Fitting a nanobody to ribosomal protein bS16

A site that mixes greasy side chains with charges and exposed backbone poses a chemical problem: a binder must cover the nonpolar surface without stranding polar groups away from water. Here such a site belonged to small ribosomal subunit protein bS16 from Candidatus Woesebacteria, and the binder was a nanobody. All structures and binding changes below were computed, and none was measured in a laboratory.

Target sequence: MIKIRLSRLGKRNKPFYRIVAIDESKKREGEPREVLGFWNPVKKEFKINQEKLEDWLKKGAVLNQSVKNLLGK

Starting nanobody: EVKLVESGGGLVQPGGSLRLSCAASGSSFDFVLMGWYRQTPGKQRDLVADIYYLGNTNYGDSVKGRFTISRDNTKNTVYLQMNSLKPEDTAVYYCYGRVGNSPNYWGQGTQVTVSS

The predicted pose of the binder on its target:
Amino acid sequence: MIKIRLSRLGKRNKPFYRIVAIDESKKREGEPREVLGFWNPVKKEFKINQEKLEDWLKKGAVLNQSVKNLLGK
Amino acid sequence: EVKLVESGGGLVQPGGSLRLSCAASGSSFDFVLMGWYRQTPGKQRDLVADIYYLGNTNYGDSVKGRFTISRDNTKNTVYLQMNSLKPEDTAVYYCYGRVGNSPNYWGQGTQVTVSS
């Protein structure tokens, strides 16, 4: 199952995230299928490529809860 | 610089319709919430309608069933379809946008006048 989720950049305590489409059925830390945008919690700003997001949703991808919370339900 | 630009206001007879648009430009980010407030002279701004990025909507009680809000995230634009307009809908309509917990961004306002 493909999920749309936040993926943290780096291992330091510098919060910055990519918004990604990724195959959740694989438990390994593999590359995401596609990067859709970003979330910057310091600035409280996000950007999503809406066309790519819509394409993944049409293919049956599911938003995880953290992305739903970010986008306001 | 982030700018919100309203369009679609004007003069219309009671029972008529108008469609407001508000386009955001100059931002490297998207808005969580976009919508409209309205204000008559001497009164507070009142919520008309707003809509979240994923499409959940809120409406003021006085406009439910008559107004419909929508947004096009690819254009960073929000729309307000106003049907069955009444004289009491006369006001300046202000577009707004919110980013996370940031202060709201506001447009300059567009006048809507409902009069015979």

Numbering runs sequentially along each chain, without antibody conventions. Initially, the binder's CDR1 loop lay along the target strand around Phe46, while CDR2 reached the helix ending at Leu71 and the Gly72–Lys73 tail. Each mutant was made from, and compared with, the best design so far, called the template.

1. With V32M+Y52A, predicted binding fell sharply. Binder Val32 in CDR1 had touched target Phe46, and Tyr52 in CDR2 had rested against target Gly72. The mutant could not be placed reliably, and this pairing could not separate the effect of lengthening one side chain from that of removing the other's ring.

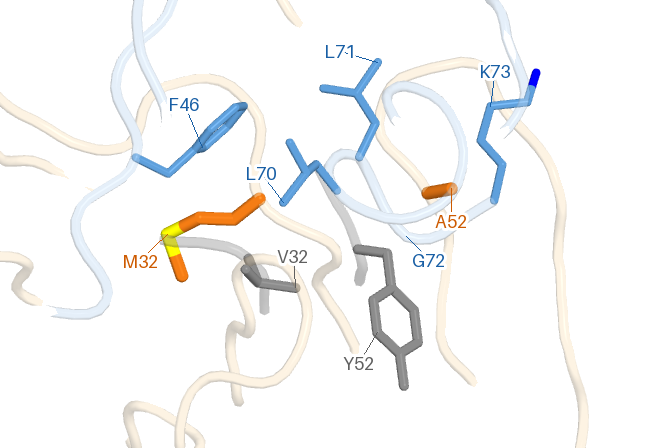
V32M+Y52A near target Phe46, Leu71 and Gly72, with old side chains gray, new ones orange and target residues blue. Only one of the repeated predictions is pictured each time, with dashes for its possible hydrogen bonds; the text follows the consensus of the predictions, so the two can differ.

2. The F31G complex was predicted to be far less tight than the template's, and its geometry was uncertain. Binder Phe31 had only grazed target Phe46, so lost contact explained little. Its ring may have supported CDR1 from within, whereas glycine would loosen the loop.

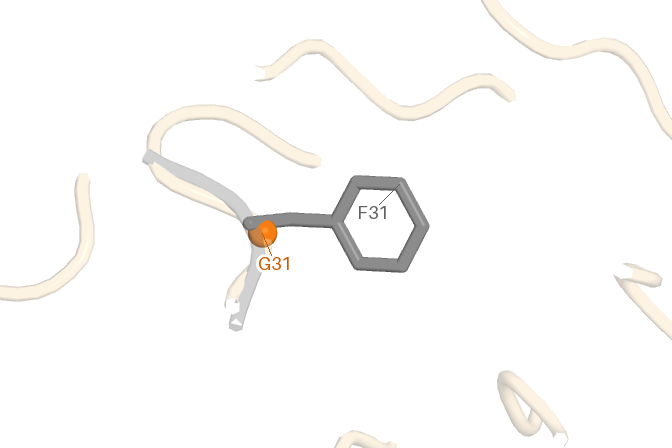
F31G laid onto the template's pose, with no target residue close enough to be drawn.

3. Once L54P was introduced, the modelled interaction weakened greatly. Leu54 in CDR2 had packed against target Leu71 and Lys73, but the mutant found no dependable arrangement. Proline has less reach and restricts the backbone, and either could have spoiled the fit.

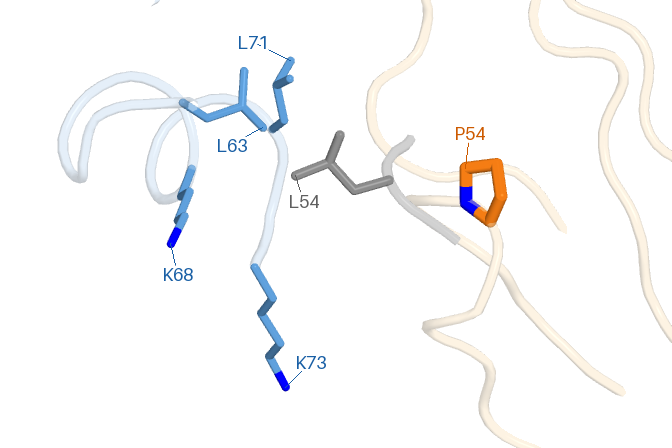
L54P laid onto the template's pose, near target Leu63, Leu71 and Lys73.

4. Where N56G was made, predicted affinity was essentially preserved, and the template was kept. Asn56 in CDR2 had merely brushed target Gly72 and Lys73, and glycine made no persistent contact. There was apparently little to lose.

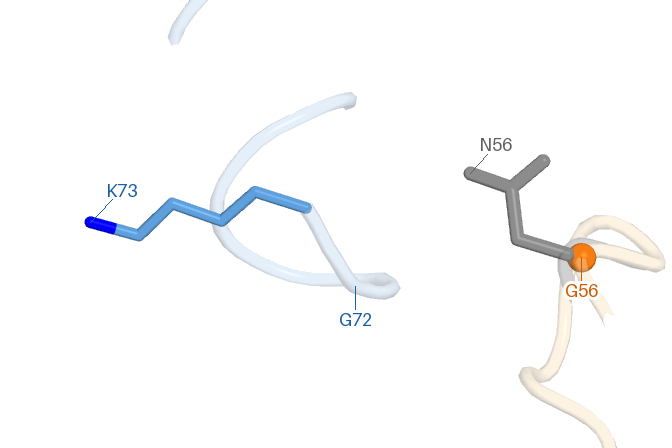
N56G beside target Gly72 and Lys73.

5. N56Q left the nanobody a stronger predicted binder and was carried forward. Where asparagine had skimmed the tail, Gln56 packed on target Gly72 and formed a backbone-to-backbone hydrogen bond with it. Binder Tyr53 and Leu54 gained similar bonds to target Leu71, and Tyr52 now touched that residue, while framework Asn73 and Thr74 left target Gln50. Since the new bonds used main-chain atoms, the gain probably reflected a reseating of CDR2.

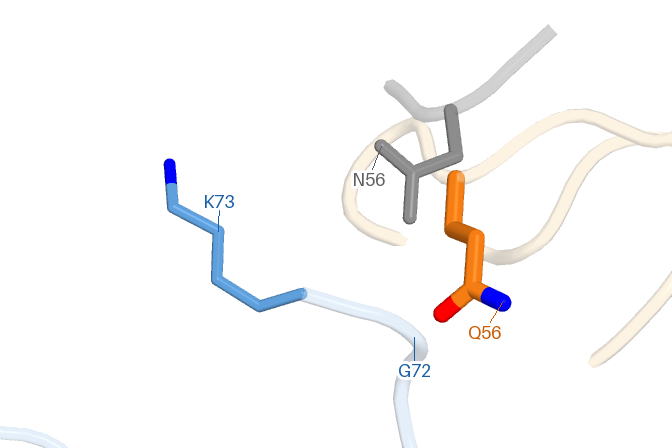
N56Q beside target Gly72 and Lys73.

6. With V99T, predicted binding stayed about level, and the edit was not adopted. Val99 in CDR3 had packed against target Lys44, Glu45 and Phe46; the similarly shaped but polar threonine instead hydrogen-bonded to the Lys44 backbone. CDR2 lost its backbone bonds to target Leu71 but picked up contacts with Leu63 and Lys73. Gains and losses seemed to cancel.

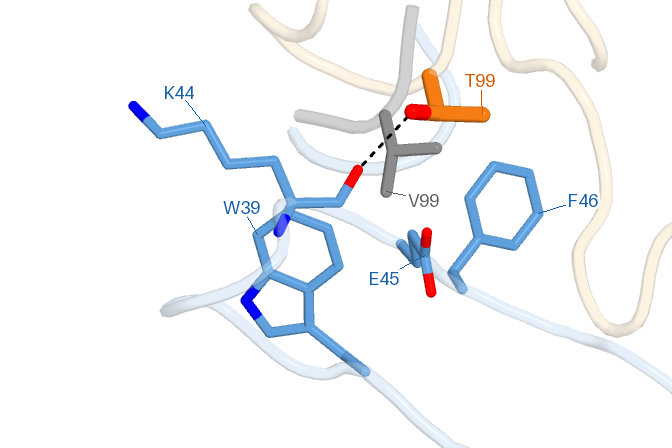
V99T near target Trp39, Lys44, Glu45 and Phe46.

7. The L54V+G55Y complex was computed to be much less tight than the template's, with no trustworthy pose. Binder Leu54 had bonded to and packed on target Leu71, while Gly55 sat lightly against Gly72. Shortening the leucine or crowding the glycine position could each have disturbed CDR2.

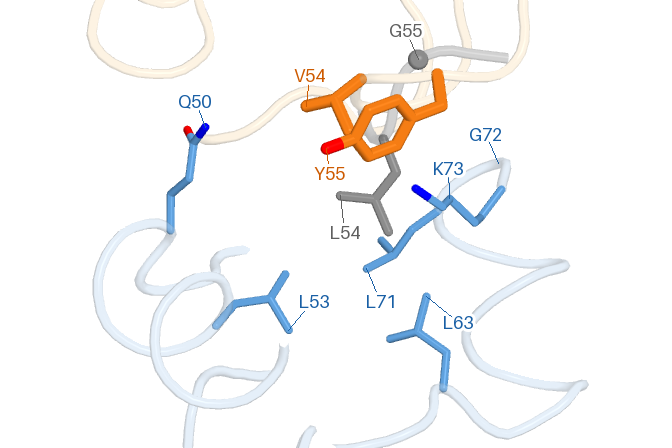
L54V+G55Y laid onto the template's pose, near target Leu53, Leu71, Gly72 and Lys73.

8. Once F29Y+Y105F was introduced, the predicted interaction strengthened, and both edits entered the template. Phe29 in CDR1 had only skimmed the target strand, whereas Tyr29 packed on Phe38, Glu45 and Phe46 and hydrogen-bonded to Glu45. Binder Ser28 also gained a hydrogen bond to target Lys47. Position 105 in CDR3 made no steady contact before or after. The contacts pointed toward Tyr29, although neither edit was tested alone.

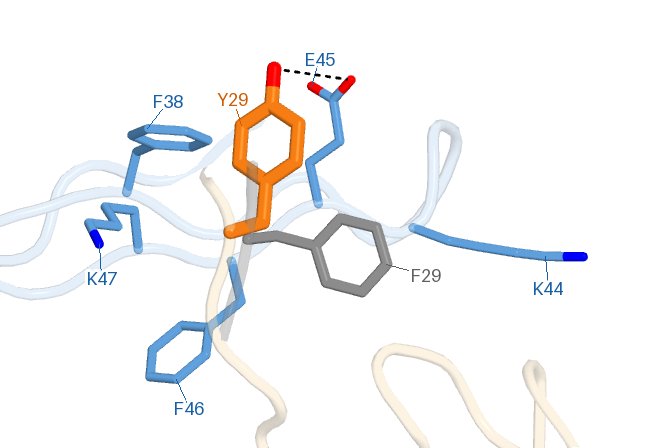
F29Y near target Phe38, Glu45, Phe46 and Lys47.

9. Where G55A was made, predicted affinity dropped steeply. Like glycine, Ala55 scarcely touched target Gly72, and binder Val99 even gained contact with target Phe46, so the contacts did not explain the loss. The CDR2 turn may have required a backbone conformation that only glycine adopts easily, which would also fit mutant 7.

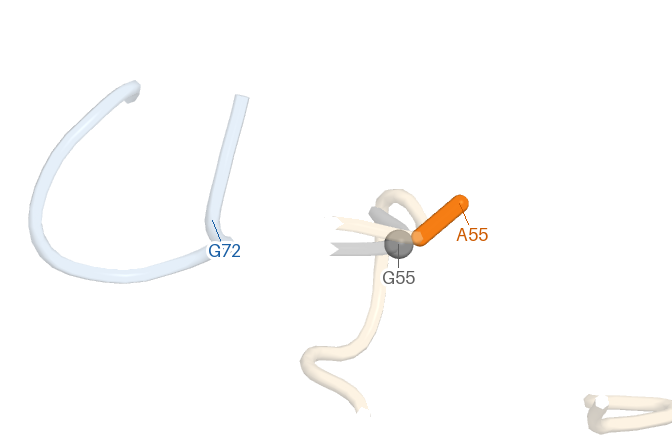
G55A beside target Gly72.

10. Y29K left the nanobody a far weaker predicted binder. Lys29 hydrogen-bonded to the backbone of target Lys44 but gave up the tyrosine's packing on Phe38, Glu45 and Phe46, and formed no salt bridge with Glu45. A flexible cation was apparently a poor substitute for a flat ring, particularly near the target's own lysines.

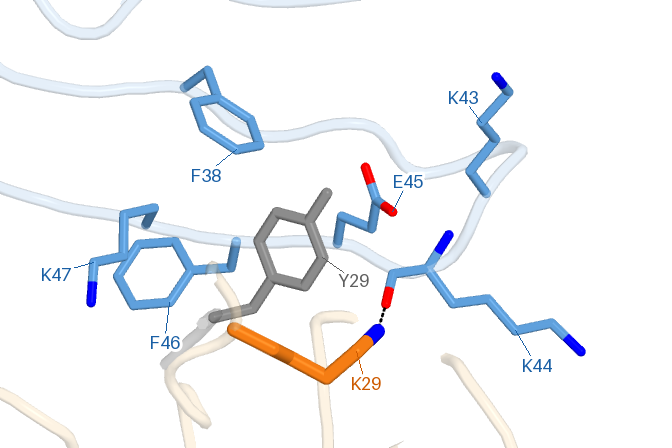
Y29K among target Phe38, Lys44, Glu45, Phe46 and Lys47.

11. With D30P, predicted binding went down drastically, and no reliable complex emerged. Asp30 in CDR1 had paired its backbone with target Phe46, formed a salt bridge with Lys47 and hydrogen-bonded to the Ile48 backbone. Proline lacks an amide hydrogen and constrains the chain, so it plausibly disrupted pairing with the strand.

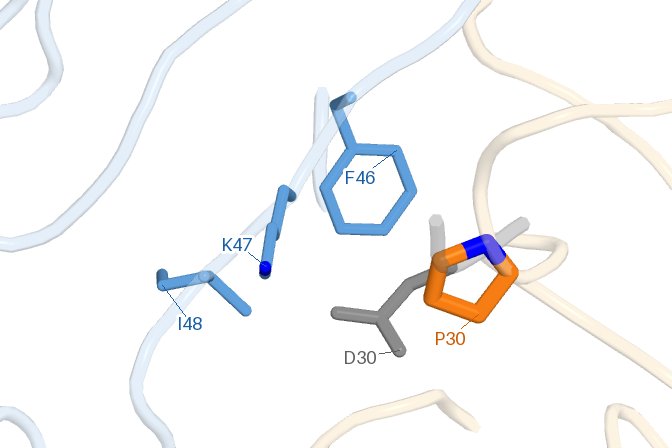
D30P beside target Phe46, Lys47 and Ile48.

12. The Y52F+L54H complex was predicted to hold far less tightly than the template's, and its arrangement was unresolved. Binder Tyr52 and Leu54 had both packed on target Leu71. One edit removed a hydroxyl and the other put a polar ring against nonpolar surface; either might have been responsible.

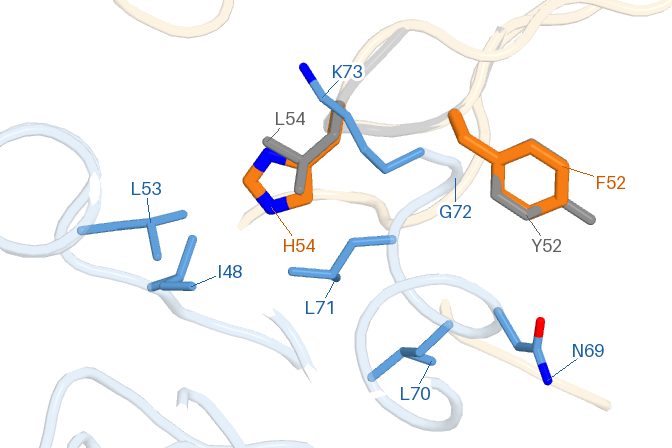
Y52F+L54H laid onto the template's pose, near target Leu70, Leu71, Gly72 and Lys73.

13. Once D30S was introduced, the modelled interaction grew stronger, and this mutant became the template. Ser30 kept the packing and backbone bond with target Phe46 but surrendered the Lys47 salt bridge and the Ile48 bond. Binder Ser28 also let go of Lys47, while Val99 gained contact with Phe46. Read alongside D30P, this suggested that backbone pairing mattered more than charge. A carboxylate can cost more to strip of water than its salt bridge repays.

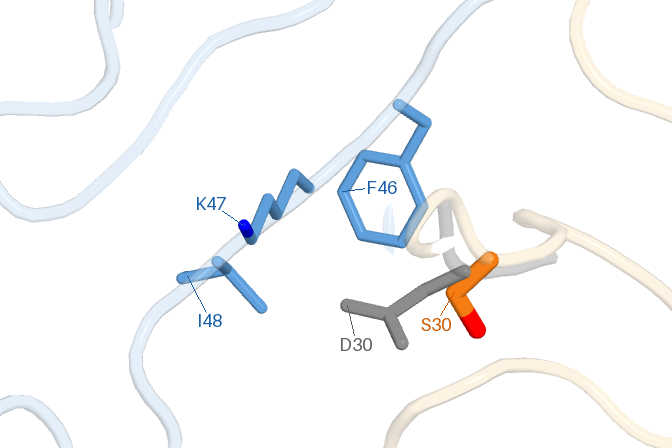
D30S beside target Phe46, Lys47 and Ile48.

14. Where Y52F+F105D was made, predicted affinity fell a long way. Phe52 still packed on target Leu71 and Gly72, but neighboring Tyr53 lost its hydrogen bonds to target Gln50 and Leu71. Binder Phe105 had by now come to rest on target Lys44, which Asp105 hardly reached despite its opposite charge. The loss could not be assigned to either edit alone.

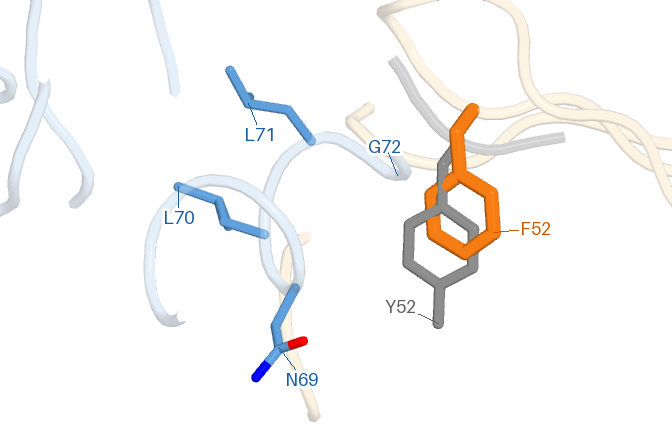
Y52F near target Asn69, Leu70, Leu71 and Gly72.

15. Y29F+Q56S left the nanobody a much weaker predicted binder, without a convincing pose. Binder Tyr29 had packed on target Phe38 and Glu45, and Gln56 had held Gly72. Position 56 had tolerated glycine earlier, which cast some suspicion on the lost tyrosine hydroxyl, but the template had since changed and the edits were not separated.

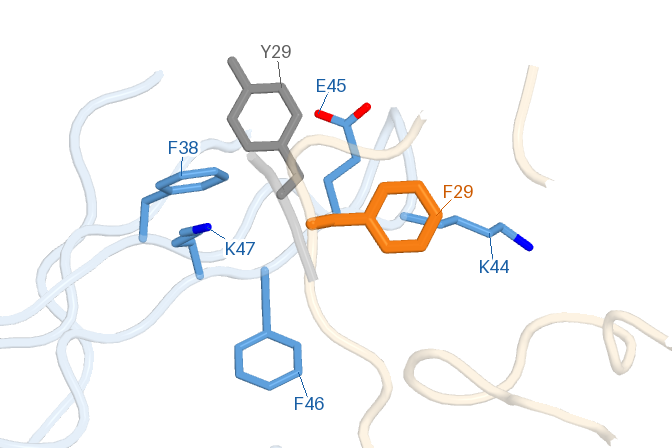
Y29F near target Phe38, Glu45 and Phe46.

16. With Y52L, predicted binding declined severely, and the nanobody could not be positioned with confidence. Tyr52 had covered target Leu71 and Gly72. This lone edit showed that hydrophobicity was not enough there; the flat ring, perhaps together with its hydroxyl, seemed to suit the end of the helix.

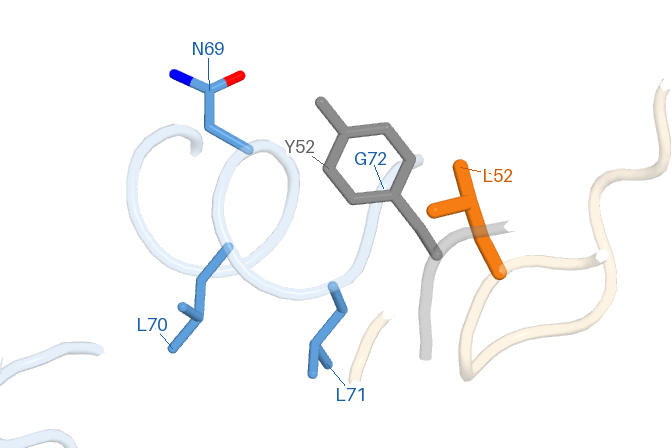
Y52L near target Leu70, Leu71 and Gly72.

17. The V32S+Y53T complex was modelled as far less tight than the template's, with no settled orientation. Binder Val32 had touched target Phe46 and Leu70, while Tyr53 had spanned Phe46, Ile48 and Leu71 and hydrogen-bonded to Gln50. Both replacements were smaller and polar, so together they probably left the hydrophobic patch poorly covered.

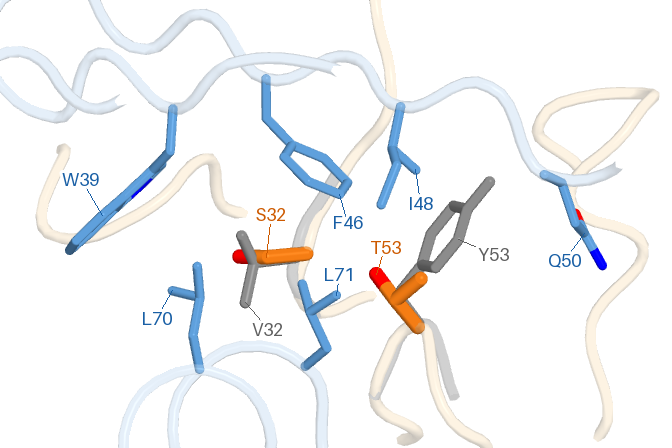
V32S+Y53T laid onto the template's pose, near target Phe46, Ile48, Gln50, Leu70 and Leu71.

18. Once V32M was introduced, the predicted interaction strengthened, and the edit was retained. Valine had reached target Phe46 and Leu70; the longer, flexible Met32 also reached Trp39 and Leu71, apparently filling the space between strand and helix. Binder Tyr52 gained contact with Leu70, while Val99 left Glu45. In hindsight, Y52A was the likelier cause of the loss in mutant 1, though that template had differed.

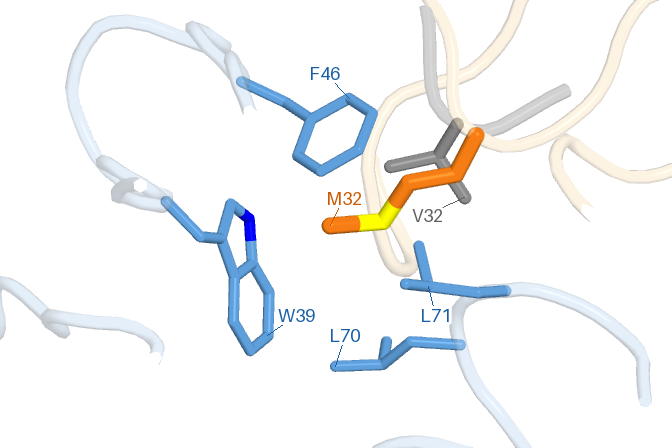
V32M among target Trp39, Phe46, Leu70 and Leu71.

19. Where Q56N was made, predicted affinity barely changed, so Gln56 stayed. Asparagine kept both the packing and the backbone bond with target Gly72. In this template, CDR2 apparently held its position without glutamine's extra length.

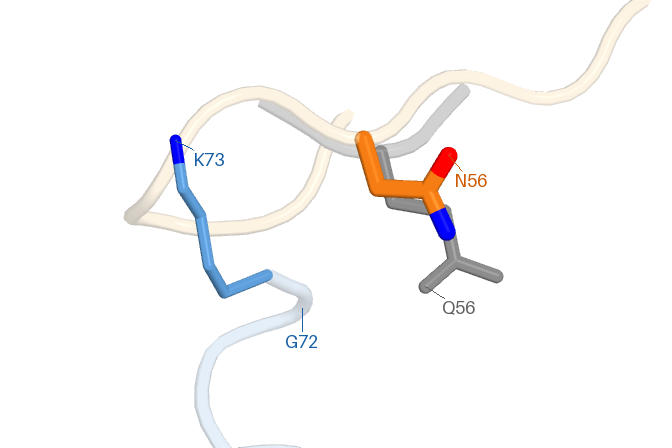
Q56N beside target Gly72 and Lys73.

The best design was mutant 18, carrying F29Y+D30S+V32M+N56Q+Y105F. It had a confidently modelled interface and was predicted to bind far better than the starting nanobody.

Final sequence: EVKLVESGGGLVQPGGSLRLSCAASGSSYSFMLMGWYRQTPGKQRDLVADIYYLGQTNYGDSVKGRFTISRDNTKNTVYLQMNSLKPEDTAVYYCYGRVGNSPNFWGQGTQVTVSS

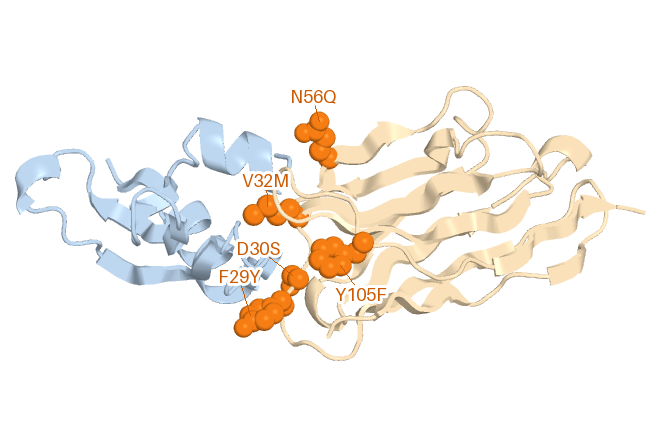
The whole final complex, with the target pale blue, the binder pale orange and side chains that differ from the start as orange spheres.

Overall, the predictions favored a binder that covered the target's hydrophobic patch of Trp39, Phe46, Ile48, Leu70 and Leu71 while pairing with exposed backbone on both sides. In CDR1, that meant an aromatic residue at 29, probably tyrosine, against target Phe38 and Glu45; a small, neutral serine at 30 bonded to Phe46; and a long nonpolar methionine at 32. Phe31 was best left in place despite its scant contact.

In CDR2, the predictions favored Tyr52 and Leu54 against target Leu71, glycine at 55, and an amide residue at 56 with its backbone bonded to Gly72. Tyr53 linked strand and helix, although it was never changed alone. CDR3 lay against target Lys44 and accepted valine or threonine at 99. The choices to avoid were proline at the backbone-pairing positions 30 and 54, leucine at 52, even a methyl group at 55, and charges in place of rings that packed on the target.